A nanobody on the acidic helix of a CTP pyrophosphohydrolase, step by step

Target, a bacterial CTP pyrophosphohydrolase: MIFVALAILEQDGRFLMQLRDDIPTILYPGVWGLFGGHLEAGESPEIGLKRELKEEINYEAPSLRYFRSYNDDNLSRYLYHVPLTVELEKLVQTEGQDLALLPPDAIRQGEYYSQKINQTRPLGKIHRQILLDFIELEL
Starting binder, a nanobody (VHH): QVQLVESGGGLVQAGGSLRLSCAASGIDINYFRMAWYRQDPGKQRALVARIRTGGITGYDDSVKGRFTISRDNAKNTVHLQMNSLKPEDTAVYYCNAVHRYDYEEYWGQGTQVTVSS

Predicted starting complex, target first:
């Protein structure tokens, strides 16, 4: 069983997402997805998510609020609401092609324009569904 | 076929140093978070050190300042420099790889490190 923690990073009703690298060996390269990642052995989801956000975008999350878990056969995902309290220009992306704050309409449409690569790219299916659920239940 | 092959283990006196190597084949470690774990007999594997695709590292508190993880993406290898070794560092050390996007996970066979007093 693999455990991950993912952030619903939200600012004024918009959601921070990363555009994944174009990796030819994966099924859905170059899609918009959430920040977060793999939990280390013995690491709580809250500690692991704070570590991931610091490492991925240099963001010191001020608080985390558990939202839901989303599970597949071999993968358990802990989802947290995380307020984004800084401007995008303060973030330092270390992995991926782009980052952006996506409005709810982009989440519903399932795609968004990346200024850094000058292309529109789809949202990853499970991460899109998580955000749609959050919008319905919390906004 | 994915393989992670550890080397560089052995017997060393307390206070000494060892350098572990992990050679990867069948994956490009550029897209993987790489790590070293260690295991005492009858216990679960415990994280020693990790290194992200972007080079950011993390360490268990018991090894901070003594161990250094590094990666050479061109050679597809990961290293663990172990300095100021203690008898408590005696364990089997495992190389671990986790894909950054789909979390596909691979393990090496392990290499024994024994630190004598």

The target belongs to the Nudix family, enzymes that use an acidic helix to hold metal ions while they cleave nucleotide substrates. The nanobody sits over part of that helix, where R51, E52, E55 and E56 of the target lie, with E40 close by on a loop. Next to this charged patch is a greasier one, made of I2, V4, G37, H38 and L75 on the strands, with I23 and I26 on a neighboring loop. D21 and E95 add two more negative charges at the edge.

In the starting design, the binder's R33 (CDR1), R50 and R52 (both CDR2) face the acidic patch. Its CDR3 covers the rest: R100 pairs with D21 and E95 of the target, Y101 lies against R20 and I23, and Y103 settles onto the greasy strands. Binder residues are numbered straight along the chain, not by an antibody scheme. Every structure here is a model, and whether a mutation helps, hurts or leaves binding alone is a computed verdict too, not a laboratory result.

The first step pairs R33F in CDR1 with Y101G in CDR3. Binding of the target by this binder after the two mutations is predicted to deteriorate sharply, so the starting design remains the template. R33 had a salt bridge with E40 of the target, while Y101 packed on R20 and I23 and hydrogen-bonded to D21. The model finds no reliable placement for the variant, so its new contacts can't be read. Glycine has no side chain to replace the tyrosine's, which may be part of the problem, but the pair can't be separated here.

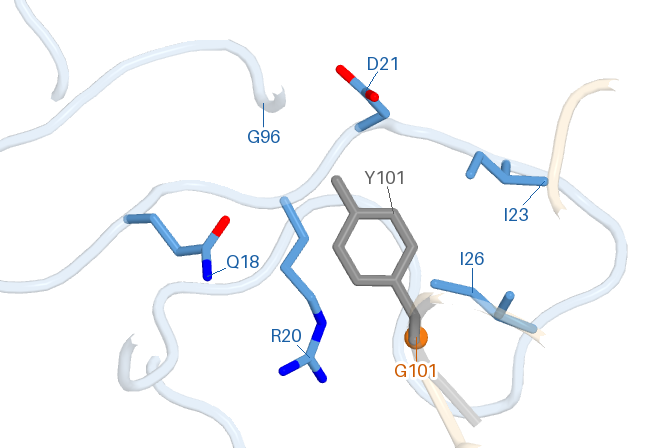
Y101G in close-up, with the old side chain in gray, the new one in orange and target residues including R20, D21 and I23 in blue. In every panel, a dashed line is a polar contact in that particular model; only those that persist from model to model count as bonds in the text.

The next step combines R33Q in CDR1 with R50Y in CDR2. By the model's reckoning, this variant is a much weaker binder than the template, which stays as it is. Both arginines had salt bridges with E40, and R50 also reached E55 and packed on R51. Again no trustworthy pose emerges. Glutamine and tyrosine are both uncharged, so the likely cost is lost attraction to the target's glutamates, though the step doesn't say which mutation matters more.

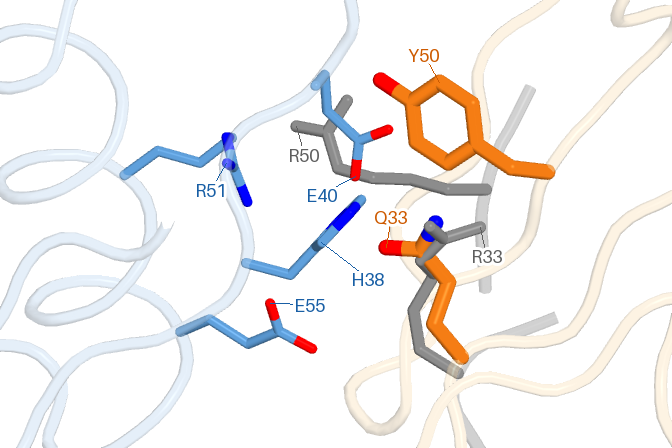
R50Y and R33Q beside H38, E40, R51 and E55 of the target.

Now R33Y is joined by R52L in CDR2. Scoring of the pair against the target places it far below the template in predicted binding, and the template is kept. R52 had been the busiest charge in the binder, with salt bridges to E52, E55, E56 and E95 of the target. Leucine can offer only greasy contact to that cluster of acids, a plausible reason for the drop. The variant's own pose is too uncertain to check this, and R33Y may share the blame.

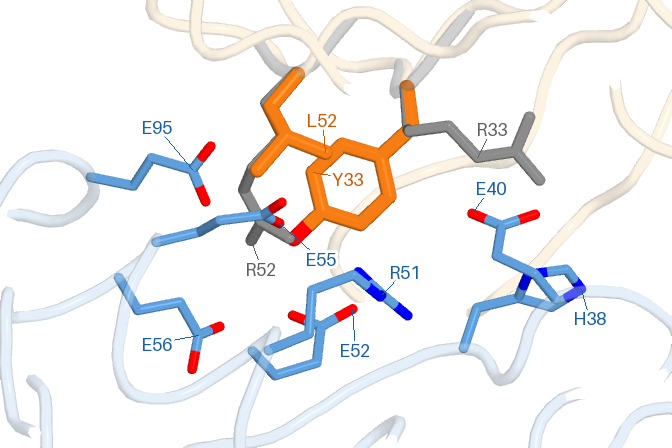
R52L and R33Y laid onto the earlier design's pose, near E40, E52, E55, E56 and E95 of the target.

R33A and R50Y come next, a second pairing that contains R50Y. Following these mutations, the modelled binder–target complex shows badly impaired binding, and the template doesn't change. The contacts at stake are the same as before: salt bridges from R33 to E40 and from R50 to E40 and E55. With no dependable pose, the new contacts stay unknown. Two positive charges are gone at once from a spot facing acids, which probably hurts, but R50Y has still not been seen alone.

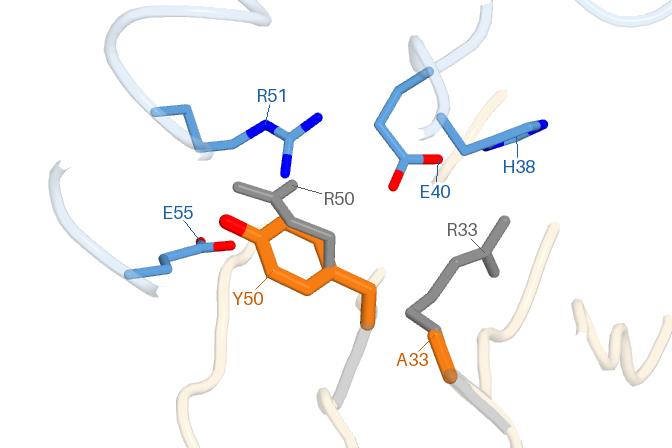
R50Y and R33A laid onto the earlier design's pose, with H38, E40, R51 and E55 of the target.

R33N is a single mutation, so it tests position 33 by itself. Binding of the target by this binder after R33N is predicted to remain comparable, and the template is retained. The salt bridge with E40 disappears, and N33 makes only a slight contact with E95 of the target. The binder seems able to do without that one charge pair, perhaps because R50 also serves E40. This makes it less likely that losing the R33 charge alone explains the earlier collapses.

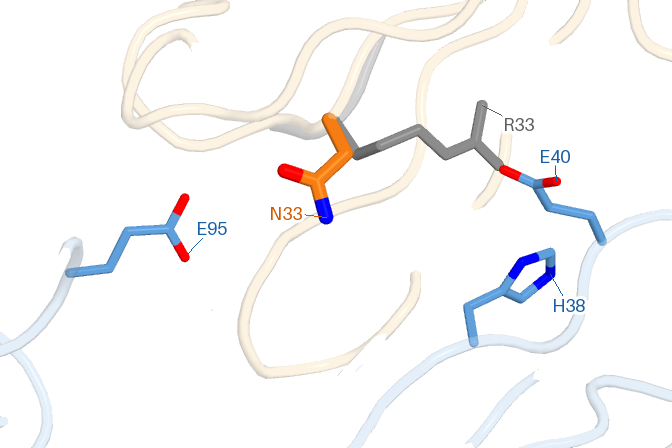
R33N in close-up, with H38, E40 and E95 of the target.

The following step is D102G in CDR3. By the model's reckoning, the D102G variant is a weaker binder than the template, which stays in place. D102 itself had only a light contact with I26 of the target, and G102 grazes I2, V4 and L75 instead. The larger changes are at its neighbors: R50 no longer packs on R51, R100 loses its salt bridge with E95, and Y101 comes away from I23. Glycine is the most flexible residue, so a looser CDR3 is one possible reason.

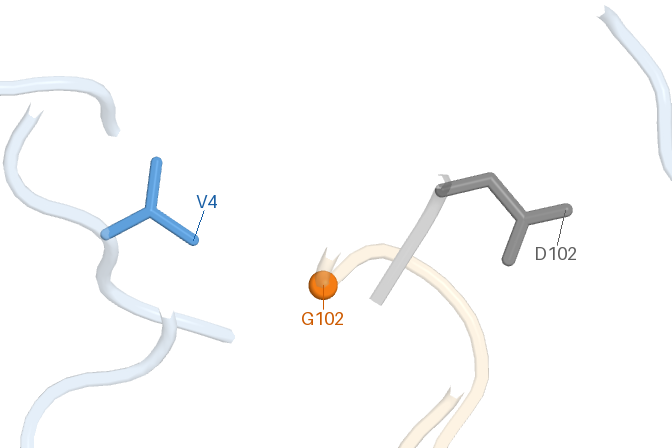
D102G, with the old binder laid onto the new pose, beside V4 of the target.

D102G returns, this time with R100Y next to it in the chain. Scoring of the pair against the target places it far below the template in predicted binding, so the template carries on. R100 had salt bridges with D21 and E95 and packed on E95. Tyrosine gives up the charge, but the pose is unreliable and shows nothing of what replaces those contacts. The predicted fall is larger than with D102G alone, which suggests that R100Y adds harm in this pairing.

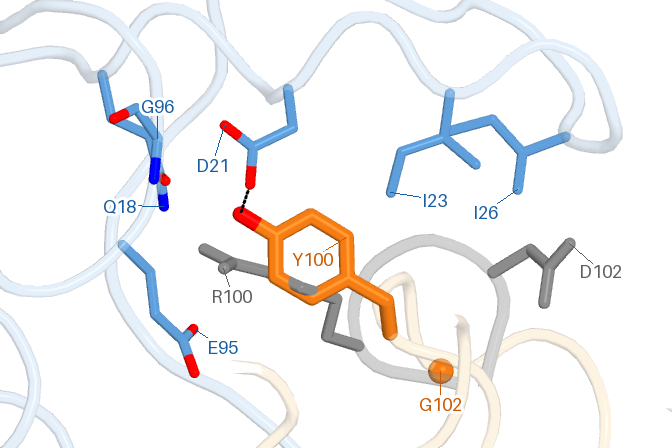
R100Y and D102G, with D21, I23, I26, E95 and G96 among the target residues shown.

R100I changes the same CDR3 arginine by itself. Following this mutation, the modelled complex shows improved binding, and R100I enters the template. I100 loses both salt bridges, to D21 and E95, but still packs on E95 of the target. Elsewhere, the framework residue Y37 gains packing on A41 and a hydrogen bond to its backbone. Trading two charge pairs for a greasy side chain would not look like an obvious gain, and the contacts don't fully explain it.

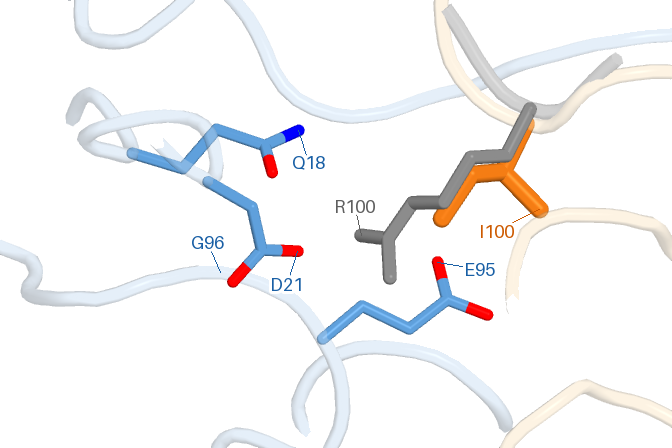
R100I in close-up, with Q18, D21, E95 and G96 of the target.

On this new template come F32L and R33K, adjacent in CDR1. Binding of the target by this binder after the two mutations is predicted to deteriorate, and the template stays with R100I alone. F32 had no steady contact with the target, and neither does L32. K33 keeps a positive charge but pairs with E52 instead of E40, and sits near the like-charged R51. Y37 also loses its contacts with E40 and A41. The shift in charge pairing may matter, but F32L can't be ruled out as the cause.

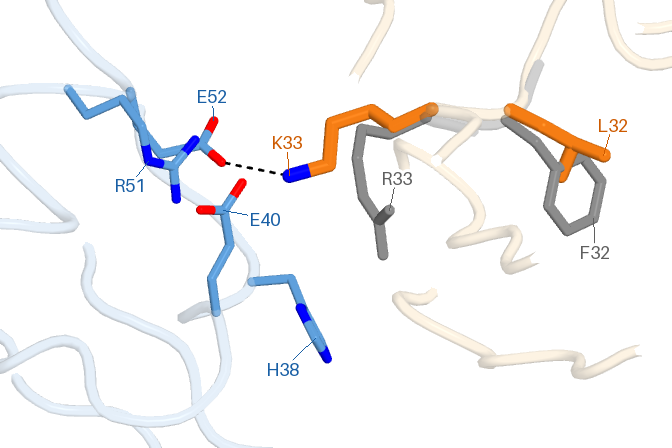
R33K and F32L, with H38, E40, R51 and E52 of the target.

G54A adds a single methyl group in CDR2. By the model's reckoning, the G54A variant is as good a binder as the template, which is left unchanged. G54 made no steady contact, while A54 just reaches T94 of the target. In exchange, Y37 no longer packs on A41. The added group is very small, so a negligible effect is unsurprising.

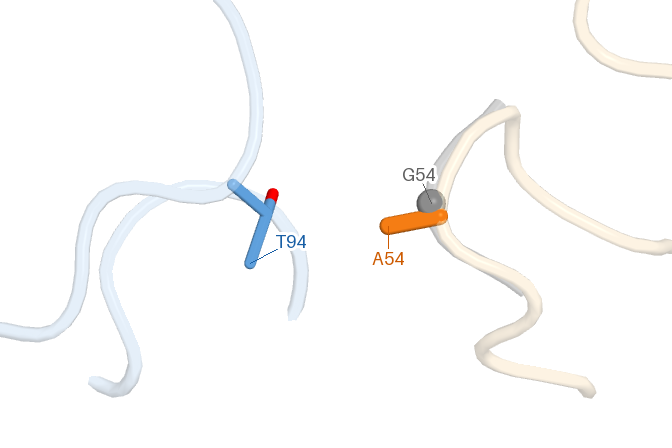
G54A in close-up, beside T94 of the target.

R33K and G54A now appear together. Scoring of the pair against the target places it above the template in predicted binding, and both mutations are carried forward. Here K33 does keep the salt bridge with E40, despite lying near R51, and A54 packs on T94. Y31 of the binder gains contact with D21, while Y37 again loses E40 and A41. Lysine preserves the charge that E40 favors, which fits the result. As G54A alone made little difference, R33K or the combination probably matters, but R33K has not been tried alone.

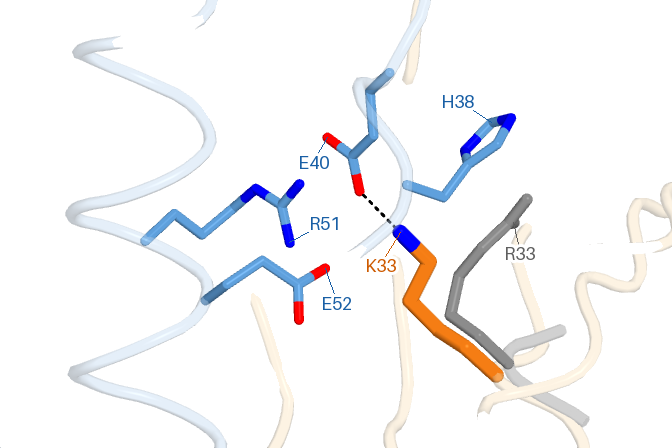
R33K in close-up, with H38, E40, R51 and E52 of the target.

Y103S changes the CDR3 tyrosine over the greasy strands. Following this mutation, the modelled complex shows severely impaired binding, so the template is unchanged. Y103 had packed on V4, G37 and L75 of the target; S103 touches I2 and L75 but loses V4 and G37. K33 picks up a salt bridge with E52 and D102 now packs on I26, yet neither makes up the difference. Serine is small and polar, a poor substitute for an aromatic ring on a greasy surface.

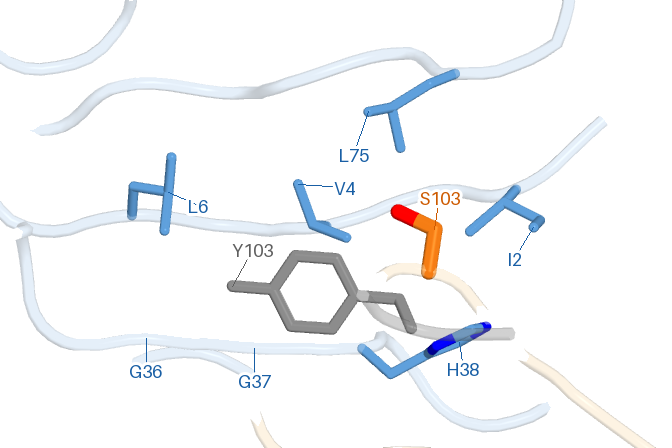
Y103S among I2, V4, L6, G36, G37, H38 and L75 of the target.

R50K swaps one positive charge for another in CDR2. Binding of the target by this binder after R50K is predicted to deteriorate greatly, and the template keeps its arginine. K50 still has salt bridges with E40 and E55, but no longer packs on E40 and R51. Nearby, L47 loses its packing on E40 and I56 its packing on E55. Charge alone evidently isn't enough for the model; arginine's larger head group probably fills space that lysine leaves open.

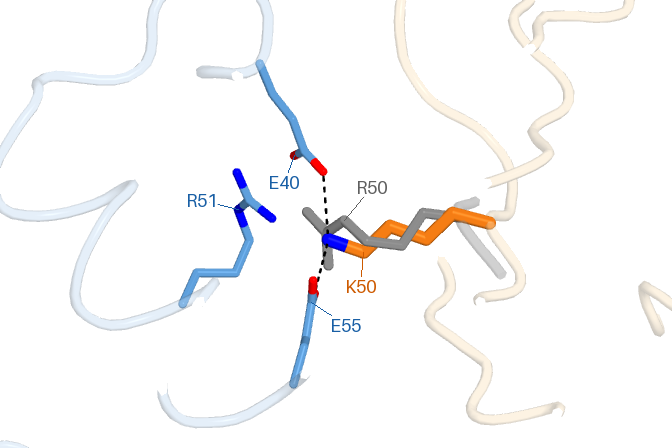
R50K in close-up, with E40, R51 and E55 of the target.

Y101H revisits the CDR3 tyrosine. By the model's reckoning, the Y101H variant is a weaker binder than the template, which is kept. Most contacts survive: H101 still packs on R20, D21 and I26 and hydrogen-bonds to D21. What goes is the side chain's hydrogen bond to the backbone of G96 on the target. Histidine's smaller side chain may not serve both loops as well as tyrosine's does.

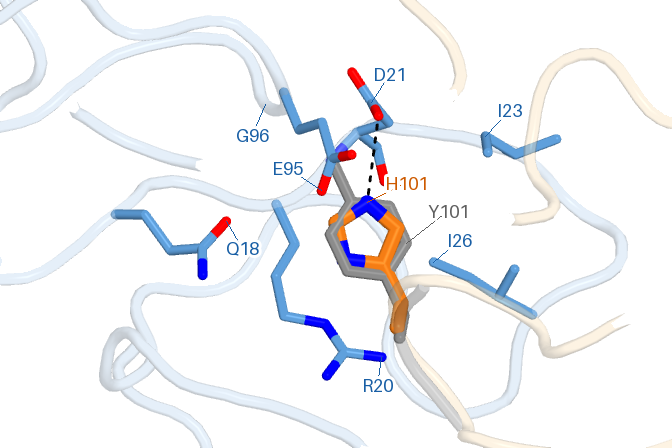
Y101H in close-up, with R20, D21, I26, E95 and G96 among the target residues shown.

The last step joins I29F in CDR1 with T53S in CDR2. Scoring of the pair against the target places it above the template in predicted binding, and both mutations are adopted. Neither new side chain holds a steady contact, and T53's light touch on T94 and E95 is gone. The gains are in CDR3, where D102 packs on I26 and Y103 on I2 and H38, although Y101's backbone loses a hydrogen bond to R20. The effect appears indirect, and the contacts don't show which mutation is responsible.

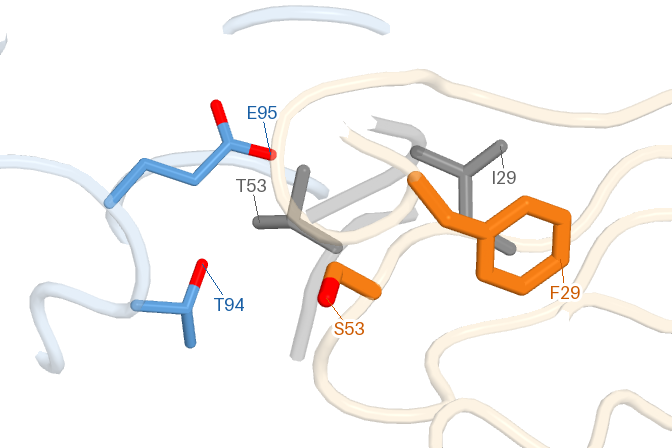
T53S and I29F, with T94 and E95 of the target.

That leaves this last variant as the best design overall, predicted to bind far better than the start. It carries I29F, R33K, T53S, G54A and R100I.

Final binder: QVQLVESGGGLVQAGGSLRLSCAASGIDFNYFKMAWYRQDPGKQRALVARIRSAGITGYDDSVKGRFTISRDNAKNTVHLQMNSLKPEDTAVYYCNAVHIYDYEEYWGQGTQVTVSS

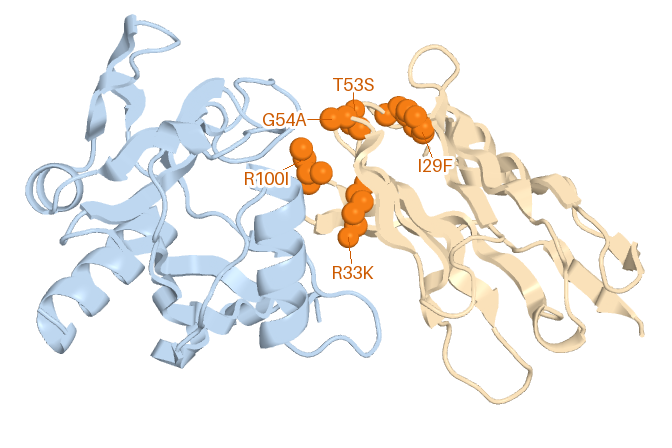
The whole final complex, with the target in pale blue, the binder in pale orange and the side chains that differ from the start as orange spheres.

What does this target want from a binder? The predictions favor positive charge over the acidic patch, above all arginine at position 50. Lysine there keeps the salt bridges to E40 and E55 yet falls far short, and both pairings with tyrosine fail. R52, which pairs with E52, E55 and E95 in the final model, looks worth keeping too, though its only replacement, leucine, was tried alongside R33Y. Position 33 is more forgiving: asparagine is tolerated, and lysine appears in one better pair and one worse one.

Over the greasy strands, the predictions favor a large aromatic at 103, and serine is a poor exchange. At 101 they favor tyrosine, which combines packing with hydrogen bonds to D21 and G96; histidine costs something, and glycine failed in company with R33F. At 100, isoleucine against E95 is preferred to arginine, so not every acid on the target needs a charged partner. Aspartate at 102 is better left alone, since glycine there is unfavorable even by itself.

The main things to avoid are uncharged side chains at 50, small ones at 103 and glycine in CDR3. The gain from I29F with T53S is a reminder that residues without steady contacts can still matter, even when the model doesn't show why.